A phenylalanine stood out in the middle of this helical site on an HPt domain-containing protein from a Crocinitomicaceae bacterium, flanked by more aromatic rings and bordered by polar and charged side chains.

Target: MSGNDQEFINEFLQLFIKNNREYLKEMNQAFELKNWAQVKFCAHKIKPSIMVIHAEALNQPILDLNEFAGKQENLEKIPSLMGLLNTKLPVIFNALKDEIK

Starting 91-residue minibinder: MSEVELLIMALKYIVETAEHDPEEAARFLDRLIESEPDPELRRELYEVARELRKAIAEASDDDDDDGATARLLTAFKRRINEVIEELSSEQ

The predicted pose of the binder on its target:
């Protein structure tokens, strides 16, 4: 790996951050409306991002959130899962934004 | 994060994305190929993109053989993971 990949990295990071911020916002809105199908959809769209960032504390929470909303089971656990995502994801997105040059 | 670490993250994201949106994964991969100055890596990524497009073509076939699509996606994942491993070993 040599040469200048920075242009691609910038474009990737911009899109990655934008899309995940949008899905997190949509997921919070869906949660407030108890639209569990939409919560499941948003969690599914965020999952690839969680898996590739070094946020091990979020791996199981995103899987649980997708499963619980999808099956409409353990719904009482969803507020704490949402809280964890809302606390940690913005910090990670801001750190990634600093990598854009 | 180093430039190599960010590239590895992007490749892993392409792998994960391909499971539910292989056309989007292909678009990201094409963008990477266009910007990659190393001709050997560019050739490897082109072959990865070719494998992904075989899977896309099979998935859009009206013939309901999801087994073939799954095998093609597995080949794509194996090839791109080899690229990721090579990049990781350079650290």
């Amino acid at each position: 790996m040599s040469g200048n990949d920075q242009e691609f990295i910038n474009e990737f990071l911009q899109l990655f951050i934008k899309n995940n911020r949008e899905y997190l916002k949509e997921m919070n809105q869906a949660f407030e409306l108890k639209n569990w199908a939409q919560v499941k959809f948003c969690a599914h769209k965020i999952k690839p991002s969680i898996m590739v960032i070094h946020a091990e504390a979020l791996n199981q929470p995103i899987l649980d959130l997708n499963e619980f909303a999808g099956k409409q089971e353990n719904l009482e656990k969803i507020p704490s899962l949402m809280g964890l995502l809302n606390t940690k994801l913005p910090v990670i997105f801001n750190a990634l934004k600093d990598e854009i040059k | 994060m180093s430039e190599v670490e960010l590239l590895i993250m992007a490749l892993k994201y392409i792998v994960e994305t391909a499971e539910h949106d292989p056309e989007e994964a292909a678009r990201f991969l094409d963008r990477l190929i266009e910007s990659e100055p190393d001709p050997e890596l560019r050739r490897e990524l082109y072959e990865v993109a070719r494998e992904l497009r075989k899977a896309i073509a099979e998935a859009s076939d009206d013939d309901d053989d999801d087994g073939a699509t799954a095998r093609l996606l597995t080949a794509f994942k194996r090839r791109i993971n080899e690229v990721i491993e090579e990049l990781s070993s350079e650290q």

That residue was the target's Phe12, met by the binder's Met9, Ala10 and Tyr13 from helix 1 and Phe28 from helix 2. No binder here was made or tested, so structures and binding effects are all computed. Each trial made replacements in the baseline, the best design up to that point.

## Trial 1

The predicted interaction between the target and the Y13A, F28L variant suffered badly. The binder's Tyr13 had lain against the target's Phe12, Phe16, Pro48, Ser49 and Val52, and Phe28 against Phe12 and Leu15. The variant found no reliable binding position, plausibly because losing both rings removed too much nonpolar surface.

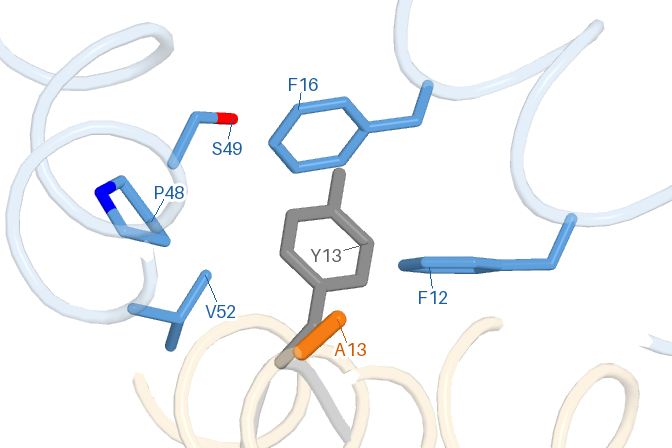
Y13A laid onto the earlier pose near target Phe12, Phe16 and Val52, with the old side chain gray, the new one orange and target residues blue. These views use one predicted model apiece and draw its polar contacts as dashes; some don't hold up in repeat predictions, and the text doesn't count them.

## Trial 2

With Y13E and F28A, the modelled bond with the target was weaker than the baseline's. The binder shifted: Glu13 hydrogen-bonded to the target's Asn19 but left Pro48, Ser49 and Val52, while Ala28 kept only Leu15. The new polar contacts apparently could not make up for the lost packing.

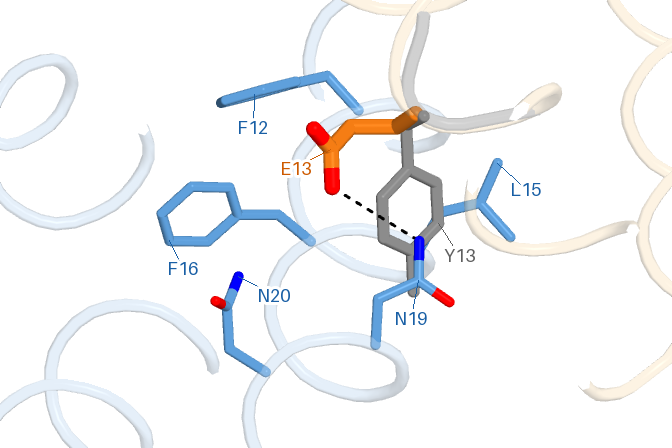
Y13E near target Phe12, Phe16 and Asn19, with the old binder laid onto the new pose.

## Trial 3

For E16Y with F28Y, expected binding was stronger than the baseline's. In helix 1, Glu16 had reached only the target's Pro48, whereas Tyr16 also covered Met51 and Val52. Tyr28 preserved the packing on Phe12 and Leu15. A ring probably suited the nonpolar patch at 16 better than a carboxylate, though neither replacement was tried alone. Both were kept.

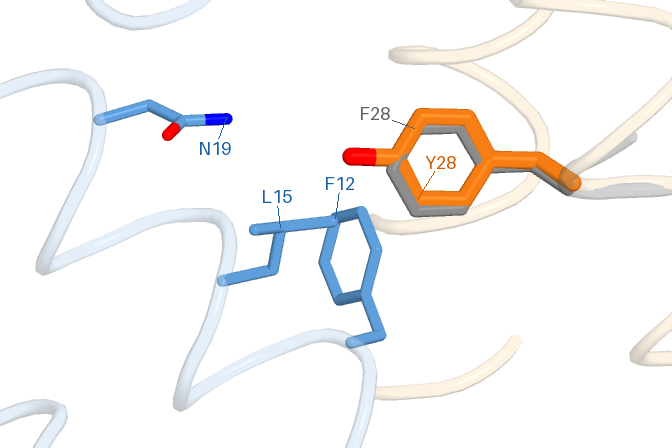
F28Y beside target Phe12, Leu15 and Asn19.

## Trial 4

Consider L7R and K12R, both in helix 1: predicted affinity was sharply lowered. The binder's Leu7, by now resting on the target's Phe8, became an arginine salt-bridged to Asp5. Arg12 packed on the target's Val52, which lysine had only grazed. Giving up hydrophobic contact at 7 may have cost more than the charge pair returned.

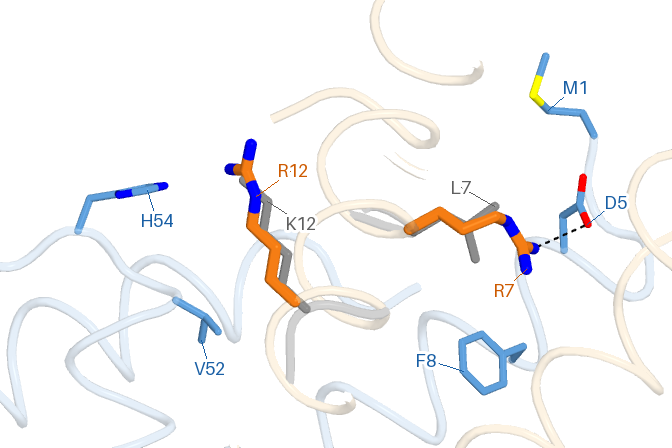
L7R and K12R with target Asp5, Phe8, Val52 and His54.

## Trial 5

With M9F, L32F and E36R introduced, predicted affinity rose substantially. The binder's Phe9 added the target's Phe16 and Ile53 to methionine's contacts with Phe12, Val52 and Leu96. In helix 2, Phe32 replaced leucine against the target's Phe8. In the following loop, Glu36 had sat near the like-charged Asp5 of the target, and Arg36 formed a salt bridge with it. Fuller packing and charge complementarity could both have helped. All three entered the baseline.

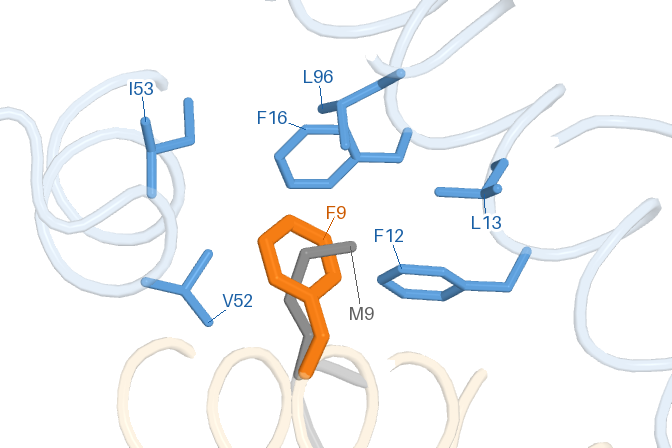
M9F among target Phe12, Phe16, Val52, Ile53 and Leu96.

## Trial 6

The modelled interaction benefited from T17L and H20V, at the end of helix 1. Leu17 settled onto the target's Pro48, which threonine had hardly reached. The binder's His20 had contacted only His44, while Val20 also met Lys45 and Pro48. Nonpolar side chains seemed to suit the proline ring and the lysine's hydrocarbon stem. The binder's Tyr13 also gained a hydrogen bond to the target's Asn20. Both replacements were carried forward.

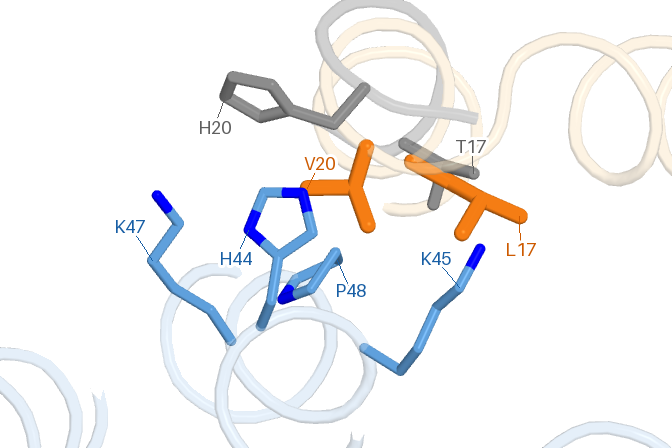
T17L and H20V near target His44, Lys45 and Pro48.

## Trial 7

In the A10I, K12E, E85D variant, the predicted bond was weaker than the baseline's. The binder's Ala10 had nestled against the target's Phe8 and Phe12. Ile10 added Ile9, but contacts elsewhere disappeared, including Tyr13's hydrogen bond, so the extra bulk may have disturbed the fit. Glu12 only skimmed the target, and position 85 in helix 4 made no lasting contact.

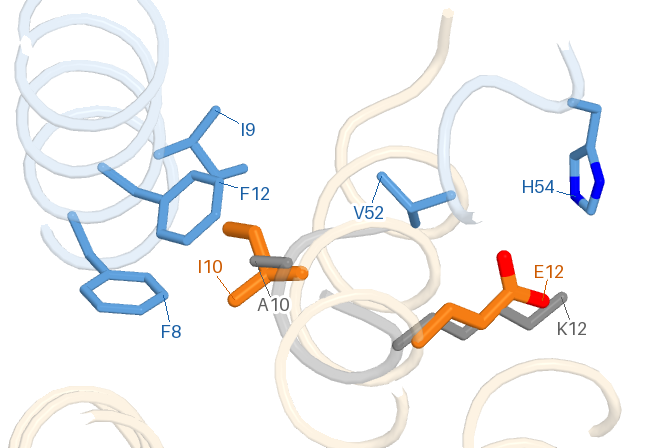
A10I and K12E with target Phe8, Ile9, Phe12 and Val52.

## Trial 8

For A10I with R79F, expected binding was much weaker than the baseline's. Ile10 again added the target's Ile9, and Tyr13 again lost its hydrogen bond. Position 79 in helix 4 stayed clear of the target. Crowding at 10 remained a suspect, but the contacts did not explain the larger drop.

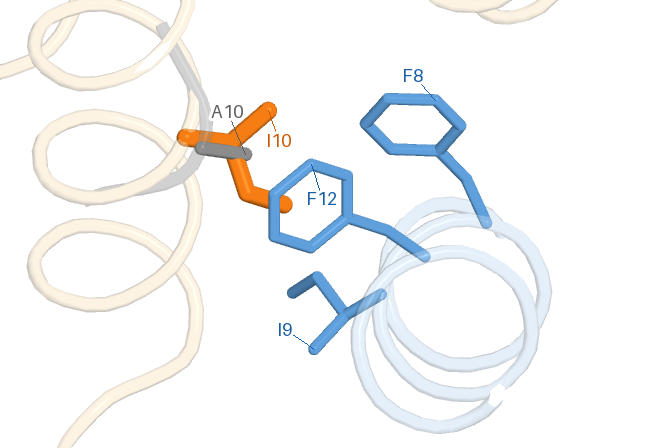
A10I against target Phe8, Ile9 and Phe12.

## Trial 9

Taken together, E3R, K12E and R79F lowered predicted affinity. Early in helix 1, Arg3 turned a like-charge pairing with the target's Asp5 into a salt bridge but let go of Ile9. Glu12 and Phe79 offered little or no contact. The binder's Leu17 also left Pro48 and Tyr13 lost its hydrogen bond, so the damage could not be assigned to one replacement.

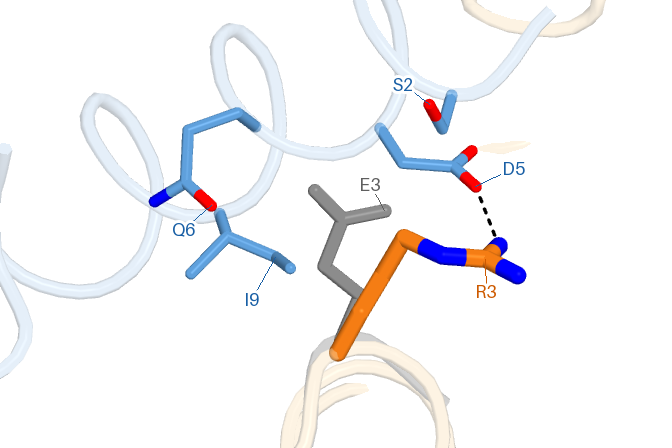
E3R near target Asp5 and Ile9.

## Trial 10

With L6K and R31G introduced, predicted affinity held about steady. In helix 1, Lys6 kept leucine's packing on the target's Ile9 and Glu99, adding a salt bridge and a backbone hydrogen bond to the latter. In helix 2, Gly31 gave up arginine's salt bridge with Glu11 and most of its contact with Phe8. Gain and loss may have cancelled, or neither mattered much. The baseline stayed.

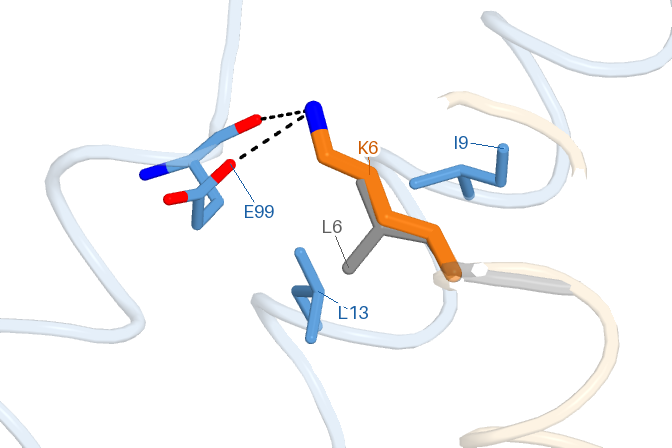
L6K beside target Ile9, Leu13 and Glu99.

## Trial 11

The computed interaction suffered heavily from F32L and R36E, which restored two starting residues. Leu32 still touched the target's Phe8, but Glu36 lost the salt bridge to Asp5. Since the binder's Phe9 remained, this pointed to Phe32, Arg36 or both as important to the gain in trial 5.

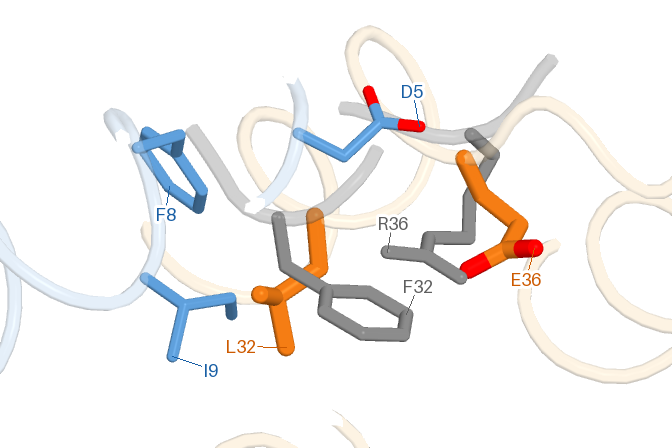
F32L and R36E near target Asp5, Phe8 and Ile9.

## Trial 12

With A10L and Y28R, the predicted bond was far weaker than the baseline's. Leu10 traded the target's Phe8 for Ile9, and the binder's Phe9 came away from Phe12, again suggesting crowding. Arg28 still lay on Phe12 and Leu15 but lacked the hydrogen bond that Tyr28 made to the target's Asn19 in the baseline.

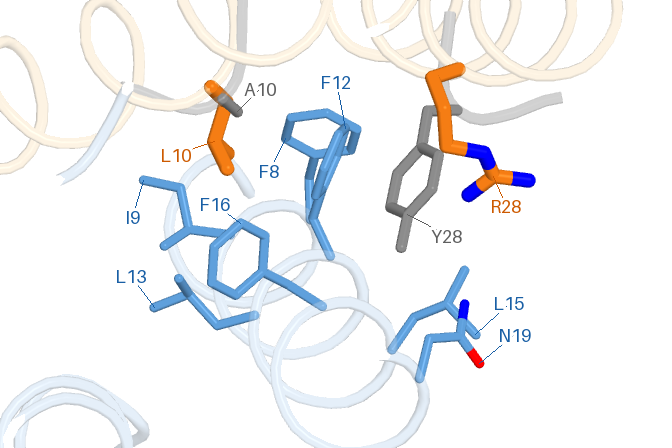
A10L and Y28R with target Phe8, Phe12, Leu15 and Asn19.

## Trial 13

For L7I with F9M, expected binding was on par with the baseline's. Ile7 retained leucine's contacts with the target's Asp5, Phe8 and Ile9. Met9 lost Phe16 and Ile53 but still covered Phe12, Val52 and Leu96, so a large hydrophobic side chain appeared sufficient there. Neither was adopted.

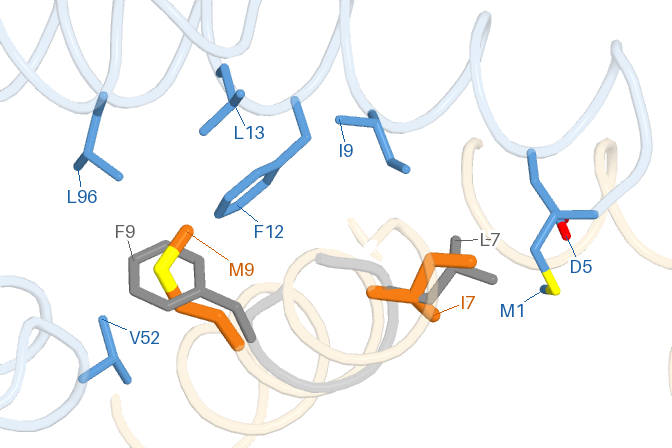
L7I and F9M with target Ile9, Phe12, Val52 and Leu96.

## Trial 14

Consider E3M and V20I: predicted affinity was neither clearly raised nor lowered. Met3 shed the like charge near the target's Asp5 and spread over Met1, Asp5, Gln6 and Ile9. Ile20 matched valine's contacts. The binder's Tyr13 lost its hydrogen bond here too, suggesting that this loss alone did not explain the earlier drops. The baseline was unchanged.

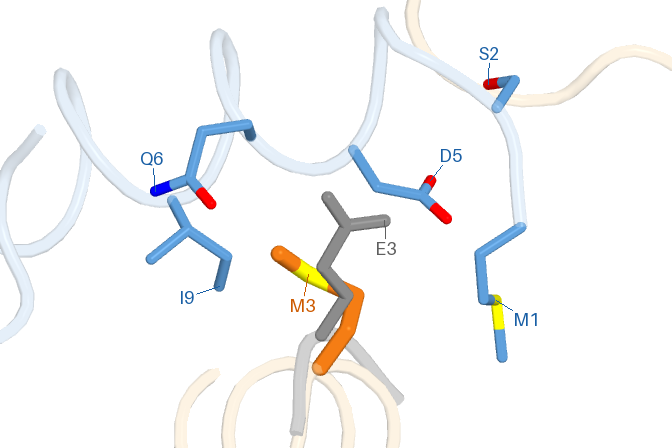
E3M near target Met1, Asp5, Gln6 and Ile9.

## Trial 15

With E3G and E24A introduced, modelled affinity held roughly level. Gly3 merely brushed the target's Met1 and Ile9, and Ala24 in helix 2 lost glutamate's hydrogen bond to Asn19. Both side chains looked dispensable, though removing a repulsion at 3 might have masked a cost at 24. Neither replacement was kept.

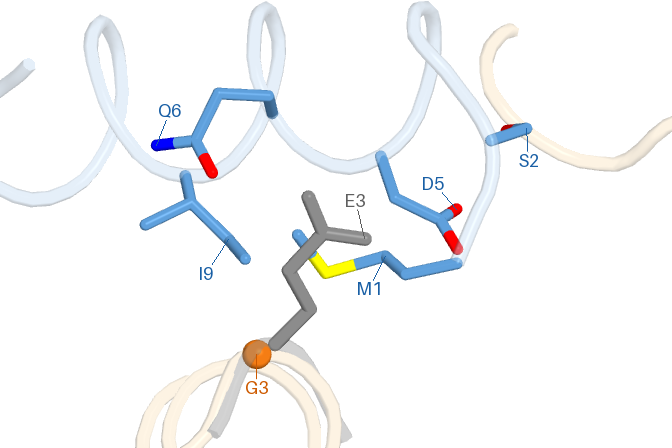
E3G near target Met1, Asp5 and Ile9.

## Trial 16

The predicted interaction suffered with Y28L and F32A. Leu28 kept the target's Phe12 but lost Leu15 and the bond to Asn19. Ala32 still touched Phe8, while the binder's Leu7 lost its packing. The two helix 2 rings may have helped seat helix 1 as well.

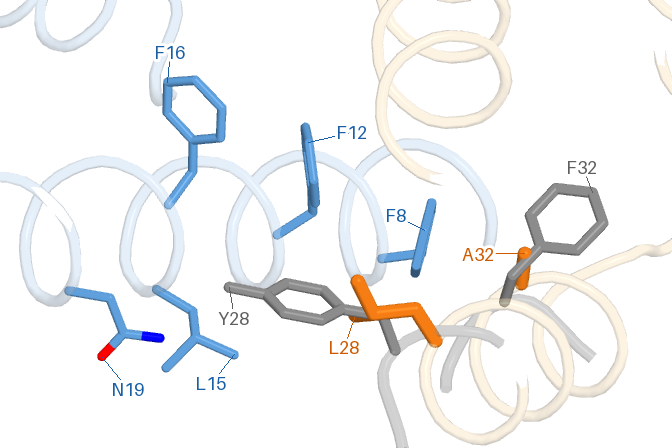
Y28L and F32A with target Phe8, Phe12, Leu15 and Asn19.

## Trial 17

In the A10G, Y28E variant, the computed bond was weaker than the baseline's. Gly10 left the target's Phe8 and scarcely reached Phe12. Glu28 only skimmed the nonpolar surface tyrosine had covered and did not bond to Asn19. Lost packing was a likely cause, and glycine may also have loosened helix 1.

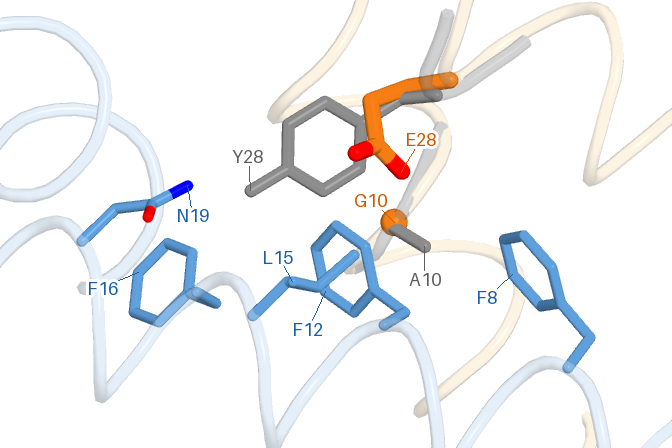
A10G and Y28E with target Phe8, Phe12, Leu15 and Asn19.

## The final design

The best design came from trial 6, carrying M9F, E16Y, T17L, H20V, F28Y, L32F and E36R. It had a confidently modelled interface and was predicted to bind far better than the start.

Final sequence: MSEVELLIFALKYIVYLAEVDPEEAARYLDRFIESRPDPELRRELYEVARELRKAIAEASDDDDDDGATARLLTAFKRRINEVIEELSSEQ

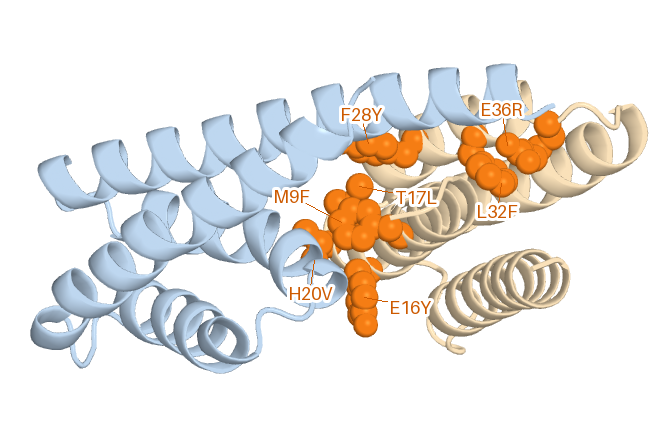
The final complex, with the target pale blue, the binder pale orange and side chains that differ from the start as orange spheres.

Although replacements always came in groups, the predictions favored a consistent pattern: broad hydrophobic coverage of the target's Phe8, Phe12, Phe16, Pro48 and Val52. On the binder, that meant Leu or Ile at 7, Phe or Met at 9, a compact Ala at 10, Tyr at 13, 16 and 28, Leu at 17, and Val or Ile at 20. They also favored Phe32 against the target's Phe8, together with Arg36 facing its Asp5. Binder positions 3, 6, 24 and 31 looked more tolerant.

The predictions argued against removing the rings at 13, 28 and 32, enlarging or stripping the side chain at 10, returning an acid to 36, and trading hydrophobic packing at 7 for a salt bridge.